The target was a sulfurtransferase from Pseudomonadota.

Target sequence: MTGHFAGDVSPQQAWQRLSDTPDAVLLDVRTKAEWVFVGGPDLGGLGRTVVQIEWQTFPGLARNPAFVEDVRARGVATSRPVYVICRSGVRSRAAAEALAEVGYTTHNVADGFEGQLDAAGHRGVGGWRAAGLPWKQT

Starting nanobody, numbered sequentially along the chain: EVQLVESGGGLVQPGGSLRLSCAASGYPFGYYINGWYRQAPGKGREFVAAIFSPRITSYADSVKGRFTISRDNSKNTVYLQMNSLRAEDTAVYYCAAIDFDYPGERYWGQGTQVTVSS

In silico complex, binder last:
Amino acid sequence: MTGHFAGDVSPQQAWQRLSDTPDAVLLDVRTKAEWVFVGGPDLGGLGRTVVQIEWQTFPGLARNPAFVEDVRARGVATSRPVYVICRSGVRSRAAAEALAEVGYTTHNVADGFEGQLDAAGHRGVGGWRAAGLPWKQT
Amino acid sequence: EVQLVESGGGLVQPGGSLRLSCAASGYPFGYYINGWYRQAPGKGREFVAAIFSPRITSYADSVKGRFTISRDNSKNTVYLQMNSLRAEDTAVYYCAAIDFDYPGERYWGQGTQVTVSS
């Protein structure tokens, strides 16, 4: 099996590729705290769900030692292209590289869900939510 | 500049209560995990409690049911309500702030002493 990290894509590019490729996966590697409180991408309009597996766990943010096993357990076969998203693109890049090492073709969603902090300490300039892509919050 | 300033420590009898406060500044308060850690003399710093939102909290097993963490975003303040205090709770209590993206870059206050003795 041969995996590779295919680099960054914008949130808009990730949406388009998910739309065009029925077996592609959007993998949200944020913590459960973020999924619950911040919300996340919504693939319901494509008839699909986002796969949610923590890369680092709340509250201490220790690395999830079972990350790859958890991805496989959710039925994500190595033949499926994987788009990895987190808050700002930092955790998801590391997760995408780790999955590539074990046979996945992976992409990192640049700027993540909320975007990076700007000079004034705010988020929302970039990312999935700022791009106007479908998202939900509970 | 990130600043975390603890207050509310003191001397209390076993079974008593204290409420710690942590005034925070210099970072986007709602985007961080806030928490409390403690360090008894000669021991390492240990996790006590963490909060991200009112429904997203975590506690060390040793304090569950006795301590409650809360947060007031309008005041940029984190609280730790400590009930049913025991001698084993004697420690310096530190407020912490942790960024989800950069967990190795934790911010700490200077600490506040809690002493539980009769």

All structures and outcomes described here were computed from models of the binding interface, and none was measured.

The first variant, P28Y in CDR1, was predicted to strengthen binding and became the current lead. The proline had only grazed target L117 and G121, and the tyrosine made no lasting contact. Elsewhere, binder Y31 gained packing against target L117 and a hydrogen bond to the backbone of target R123, while binder I33 reached target P59. The benefit may therefore have been indirect, with removal of the rigid proline letting the loop settle.

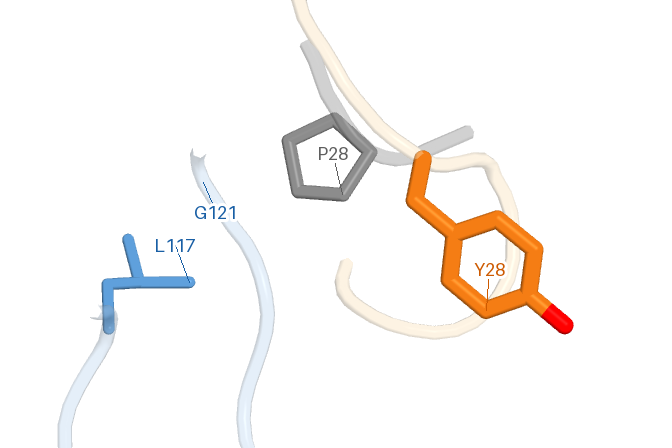
P28Y beside target L117 and G121, with the old side chain in gray, the new one in orange and target residues in blue. Here and below, any dashes link polar atoms that lie close in one sampled model; the description keeps to bonds found in a majority of the models.

I98L+G104D, both in CDR3, gave a predicted gain and were carried forward. Isoleucine had rested against target L61, whereas leucine touched G60 as well, suggesting that its different branching fitted this loop better. Position 104 had no consistent contact before or after, but neither edit was tested alone.

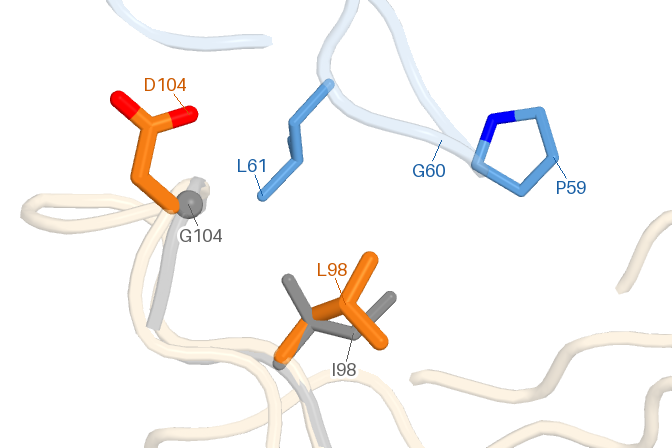
I98L+G104D with target P59, G60 and L61.

Y31N+I33L+S53G+F100W, spanning all three CDRs, was much less likely to bind than the current lead, by the model. Binder N31 gave up the hydrogen bonds to target R87 and R123 and formed one to the G121 backbone. Binder G53 scarcely reached target F37, and W100 kept its packing but lost a backbone hydrogen bond to target R91. The salt bridge from binder D99 to target R87 also disappeared. New contacts, including binder L33 against target P59, did not compensate, and no single edit could be blamed.

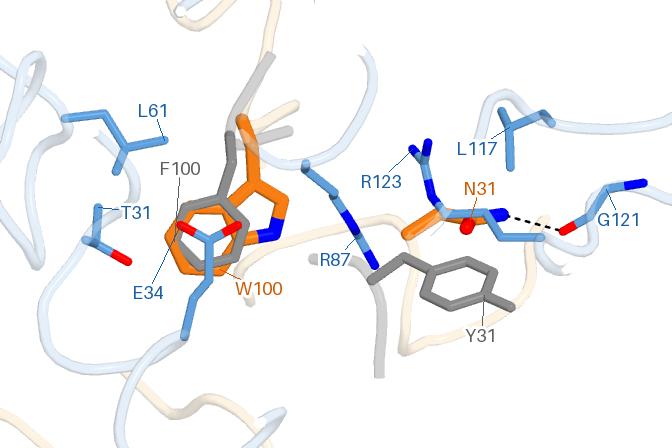
F100W and Y31N with target residues including E34, L61, R87 and R123.

Y31A alone, in CDR1, produced a large predicted loss. Alanine retained the backbone hydrogen bond to target R87 but lost the packing against L117 and R123 and the hydrogen bond to the R123 backbone. Binder D101 also lost its salt bridge to target R87. The tyrosine probably suited this site because it offered both a broad ring and a hydroxyl group.

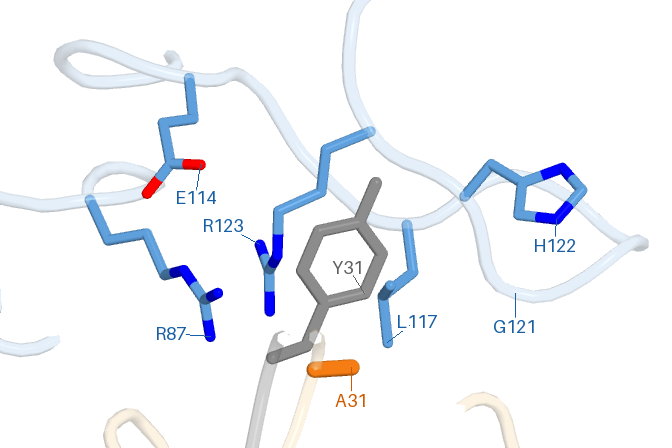
Y31A with target residues including R87, L117 and R123.

G30R+F52Y+S53A+T57N, in CDR1 and CDR2, was more likely to bind, by the model, and became the current lead. Binder R30 formed a hydrogen bond to the backbone of target G121, where glycine had made no stable contact, and binder Y28 now lay against target L117 and G121. The ring at binder position 52 still met target A33, E34, F37 and F58, though no longer V38. Contacts at binder positions 53 and 57 were unchanged. Closer engagement of CDR1 was a plausible explanation, but the credit belonged to the set.

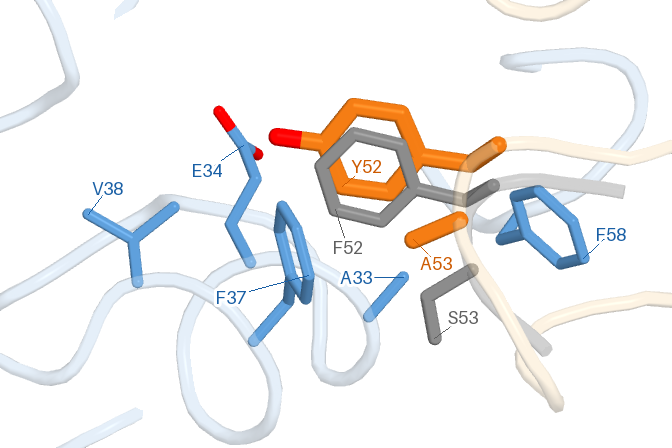
F52Y and S53A with target A33, E34, F37, V38 and F58.

The CDR2 edit Y52H was predicted to weaken binding greatly. The tyrosine had covered a largely nonpolar patch formed by target F58 and the helix residues A33, E34 and F37. With histidine, the nanobody could not be placed reliably, so no new contacts could be read. Since both phenylalanine and tyrosine had been accommodated, the smaller, more polar ring was probably a poor match.

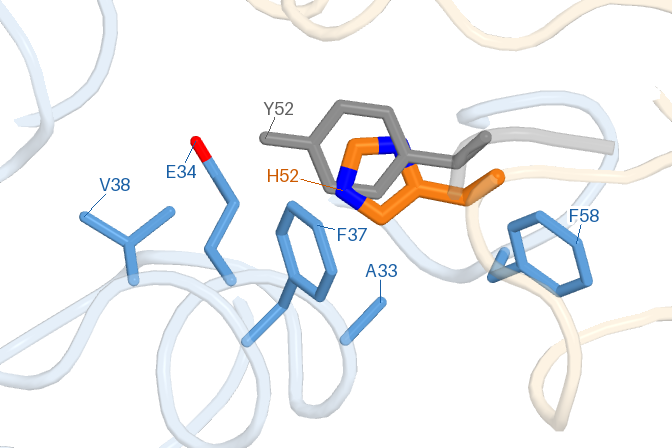
Y52H with target A33, E34, F37, V38 and F58.

D101P, in CDR3, brought a large predicted loss. The aspartate had formed salt bridges with target R87 and R91, hydrogen-bonded to S88 and touched V90. The proline variant had no dependable binding geometry. Loss of the negative charge beside these arginines was a likely cause, although proline could also have distorted the loop.

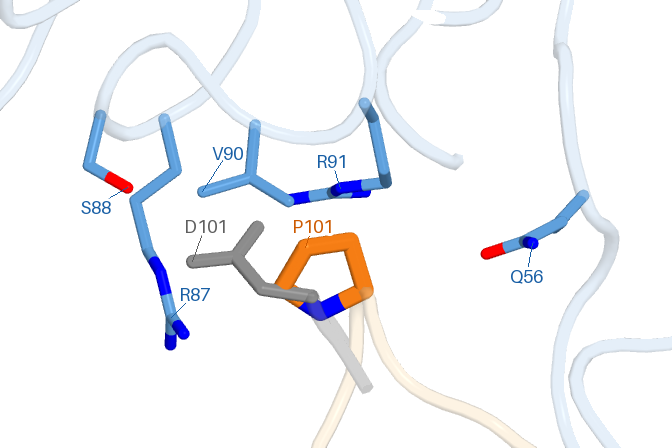
D101P laid onto the current lead's pose, near target R87, S88, V90 and R91.

With I33V+Y52F+D101L+P103V, spread over the three CDRs, the model made binding far less likely. No trustworthy complex emerged. In the current lead, binder I33 had contacted target F58 and L61, and binder P103 had contacted target Q56 and L61. Phenylalanine had already been tolerated at position 52, so removal of the D101 charge was a stronger suspect, though the valines could have contributed.

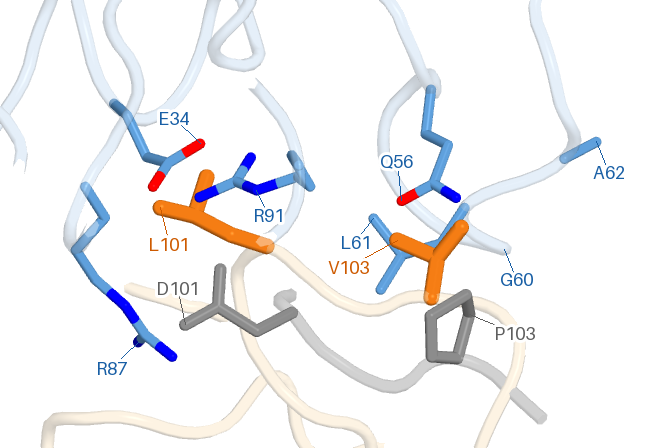
D101L and P103V superimposed on the current lead's pose, with target residues including Q56, L61, R87 and R91.

P54S, in CDR2, was predicted to weaken binding. The proline had only brushed target F37, and serine made no persistent contact. So small a difference explained little, although proline may have helped hold the loop in shape for its neighbors.

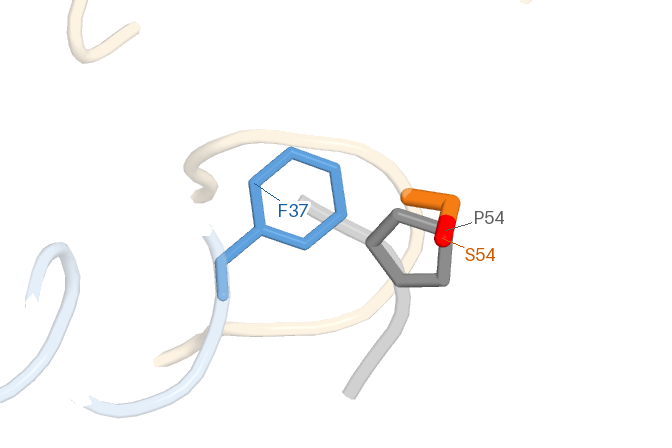
P54S beside target F37.

A53Y+D99Q+D101Y+Y102I, in CDR2 and CDR3, led to a large predicted loss. The position of the nanobody became uncertain. The edits removed the acidic side chains that had paired with target R87 and R91, added bulk where alanine had met target F37, and replaced the ring lying against target V90. Lost charge pairing was a reasonable inference, but it could not be separated from the changes in shape.

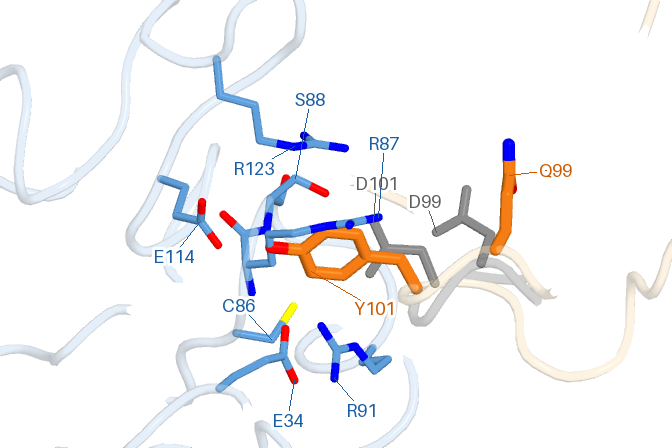
D101Y and D99Q laid onto the current lead's pose, with target residues including R87, S88, R91 and R123.

I33V+I56V+D101L+R106Y, involving each CDR, was predicted to weaken binding sharply, and its bound arrangement was unresolved. The valines shortened side chains that had both touched target F58, and R106Y replaced an arginine that had hydrogen-bonded to the backbone of target G60. Because the D101 carboxylate was removed too, the variant said little about those other edits individually.

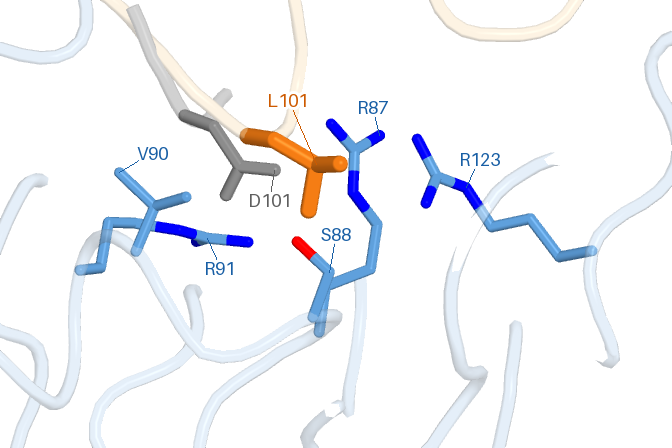
D101L overlaid on the current lead's pose, near target R87, S88, V90, R91 and R123.

I33F+Y52I+P54G+F100M, again across the three CDRs, was much less likely to bind, by the model. It yielded no credible placement. The edits removed the rings of binder Y52, which had faced the target helix around F37, and binder F100, which had lain against target T31, E34, L61 and R91. They also enlarged position 33 and probably loosened CDR2. Nonpolar character alone seemed insufficient to preserve the fit, though the individual effects were unknown.

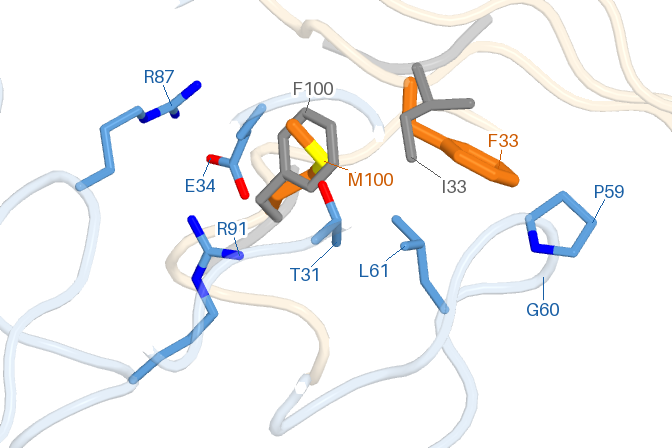
F100M and I33F with target residues including T31, E34, P59, L61 and R91.

S58Y, in CDR2, resulted in a predicted loss. The binder's serine had sat against target F58 and P59, whereas tyrosine retained only P59. The larger side chain apparently could not use the same close approach to this loop.

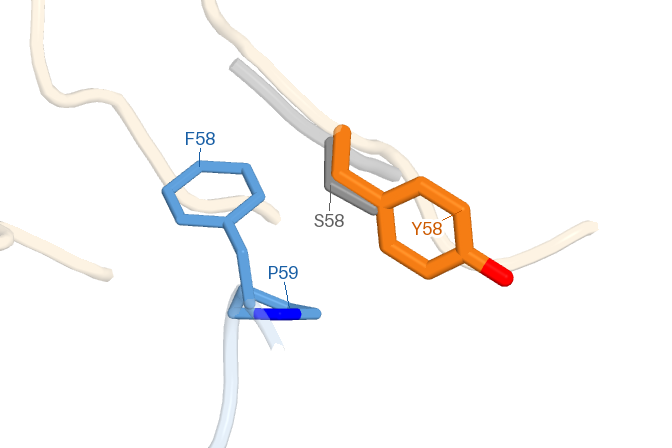
Binder edit S58Y beside target F58 and P59.

On its own, the CDR3 edit D101L was predicted to weaken binding severely. No reliable complex was obtained. Leucine resembles aspartate in shape but cannot pair with target R87 and R91 or hydrogen-bond to S88 through its side chain. This edit was thus enough to produce a loss like those of the combinations containing it.

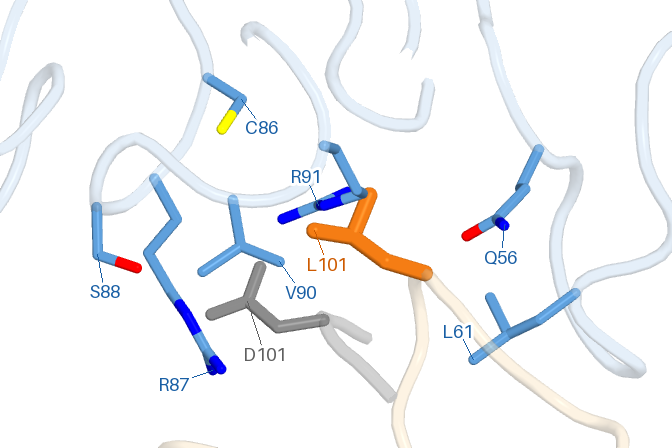
D101L laid onto the current lead's pose, with target residues including Q56, R87, S88 and R91.

D101I made binding far less likely, by the model, and left the docking uncertain. Isoleucine might have offered nonpolar contact to target V90, but it could not replace the salt bridges. The agreement among proline, leucine and isoleucine pointed to the missing carboxylate as the shared cause.

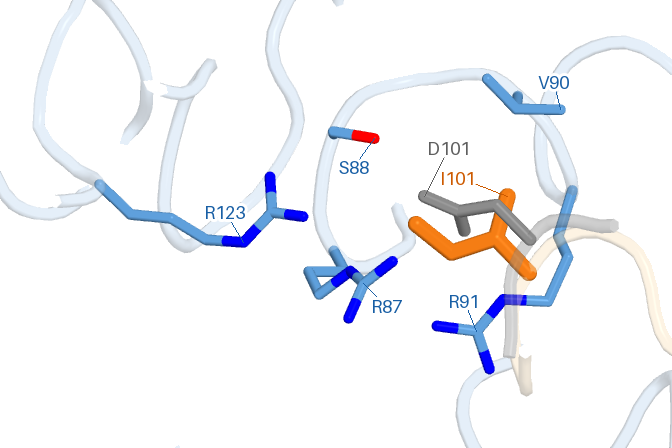
D101I superimposed on the current lead's pose, near target R87, S88, V90, R91 and R123.

For S58I, in CDR2, the predicted loss was large. Isoleucine still touched target F58 and P59, while binder I33 gained contact with target P59 and binder Y28 lost contact with target L117. These shifts did not account for the size of the loss. Together with S58Y, the result suggested that a small side chain suited this position.

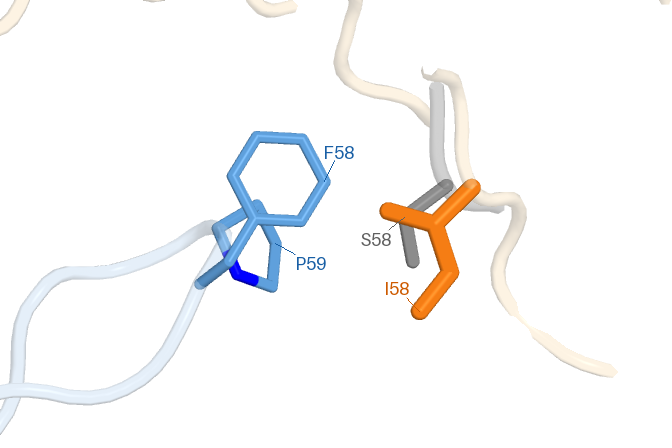
Binder edit S58I beside target F58 and P59.

F100D, in CDR3, was predicted to weaken binding greatly. Aspartate stayed against target R91 and made a backbone hydrogen bond to it, but lost the ring's packing against T31, E34 and L61 and placed a negative charge near E34. Binder Y31 also lost its hydrogen bond to target R123, and binder I56 its contact with target F58. Repulsion and lost packing probably explained why an acid suited position 101 but not its neighbor.

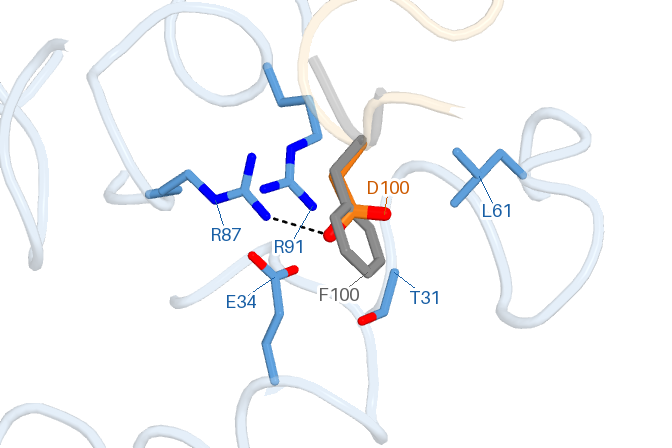
F100D with target T31, E34, L61, R87 and R91.

The best design overall carried P28Y+G30R+F52Y+S53A+T57N+I98L+G104D. By the model it was far more likely to bind than the starting nanobody, and its interface was predicted with confidence.

Final sequence: EVQLVESGGGLVQPGGSLRLSCAASGYYFRYYINGWYRQAPGKGREFVAAIYAPRINSYADSVKGRFTISRDNSKNTVYLQMNSLRAEDTAVYYCAALDFDYPDERYWGQGTQVTVSS

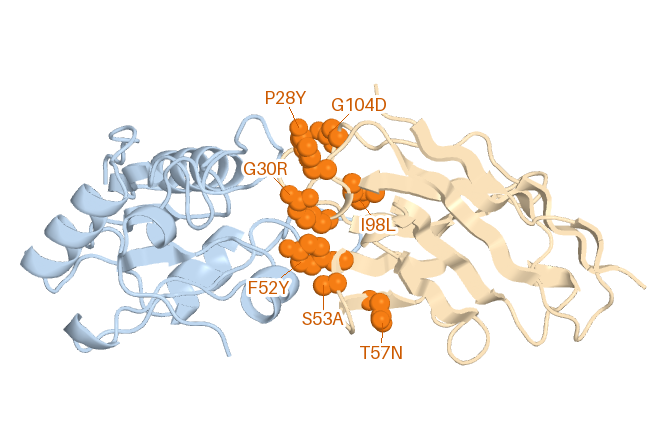
The whole final complex, with the target in pale blue, the binder in pale orange and side chains that differ from the start as orange spheres.

For this target, the predictions favored precisely placed negative charge surrounded by aromatic packing. The clearest preference was for aspartate at binder position 101, facing target R87, S88 and R91, with binder D99 also pairing with target R87. Single edits further supported binder Y31 against target L117 and R123, and binder F100 against target T31, E34 and L61. At binder position 52, tyrosine or phenylalanine suited the target helix bearing F37, while the small S58 and the rigid P54 were preferred elsewhere in CDR2.

Tyrosine was favored over proline at binder position 28. Binder R30 beside target G121 and binder L98 beside target G60 and L61 were supported only within combinations, and the nonpolar I33 and I56 around target F58 were never tested alone. The predictions argued against a nonpolar residue at binder position 101, an acid at 100, histidine at 52, loss of the ring at 31 and added bulk at 58.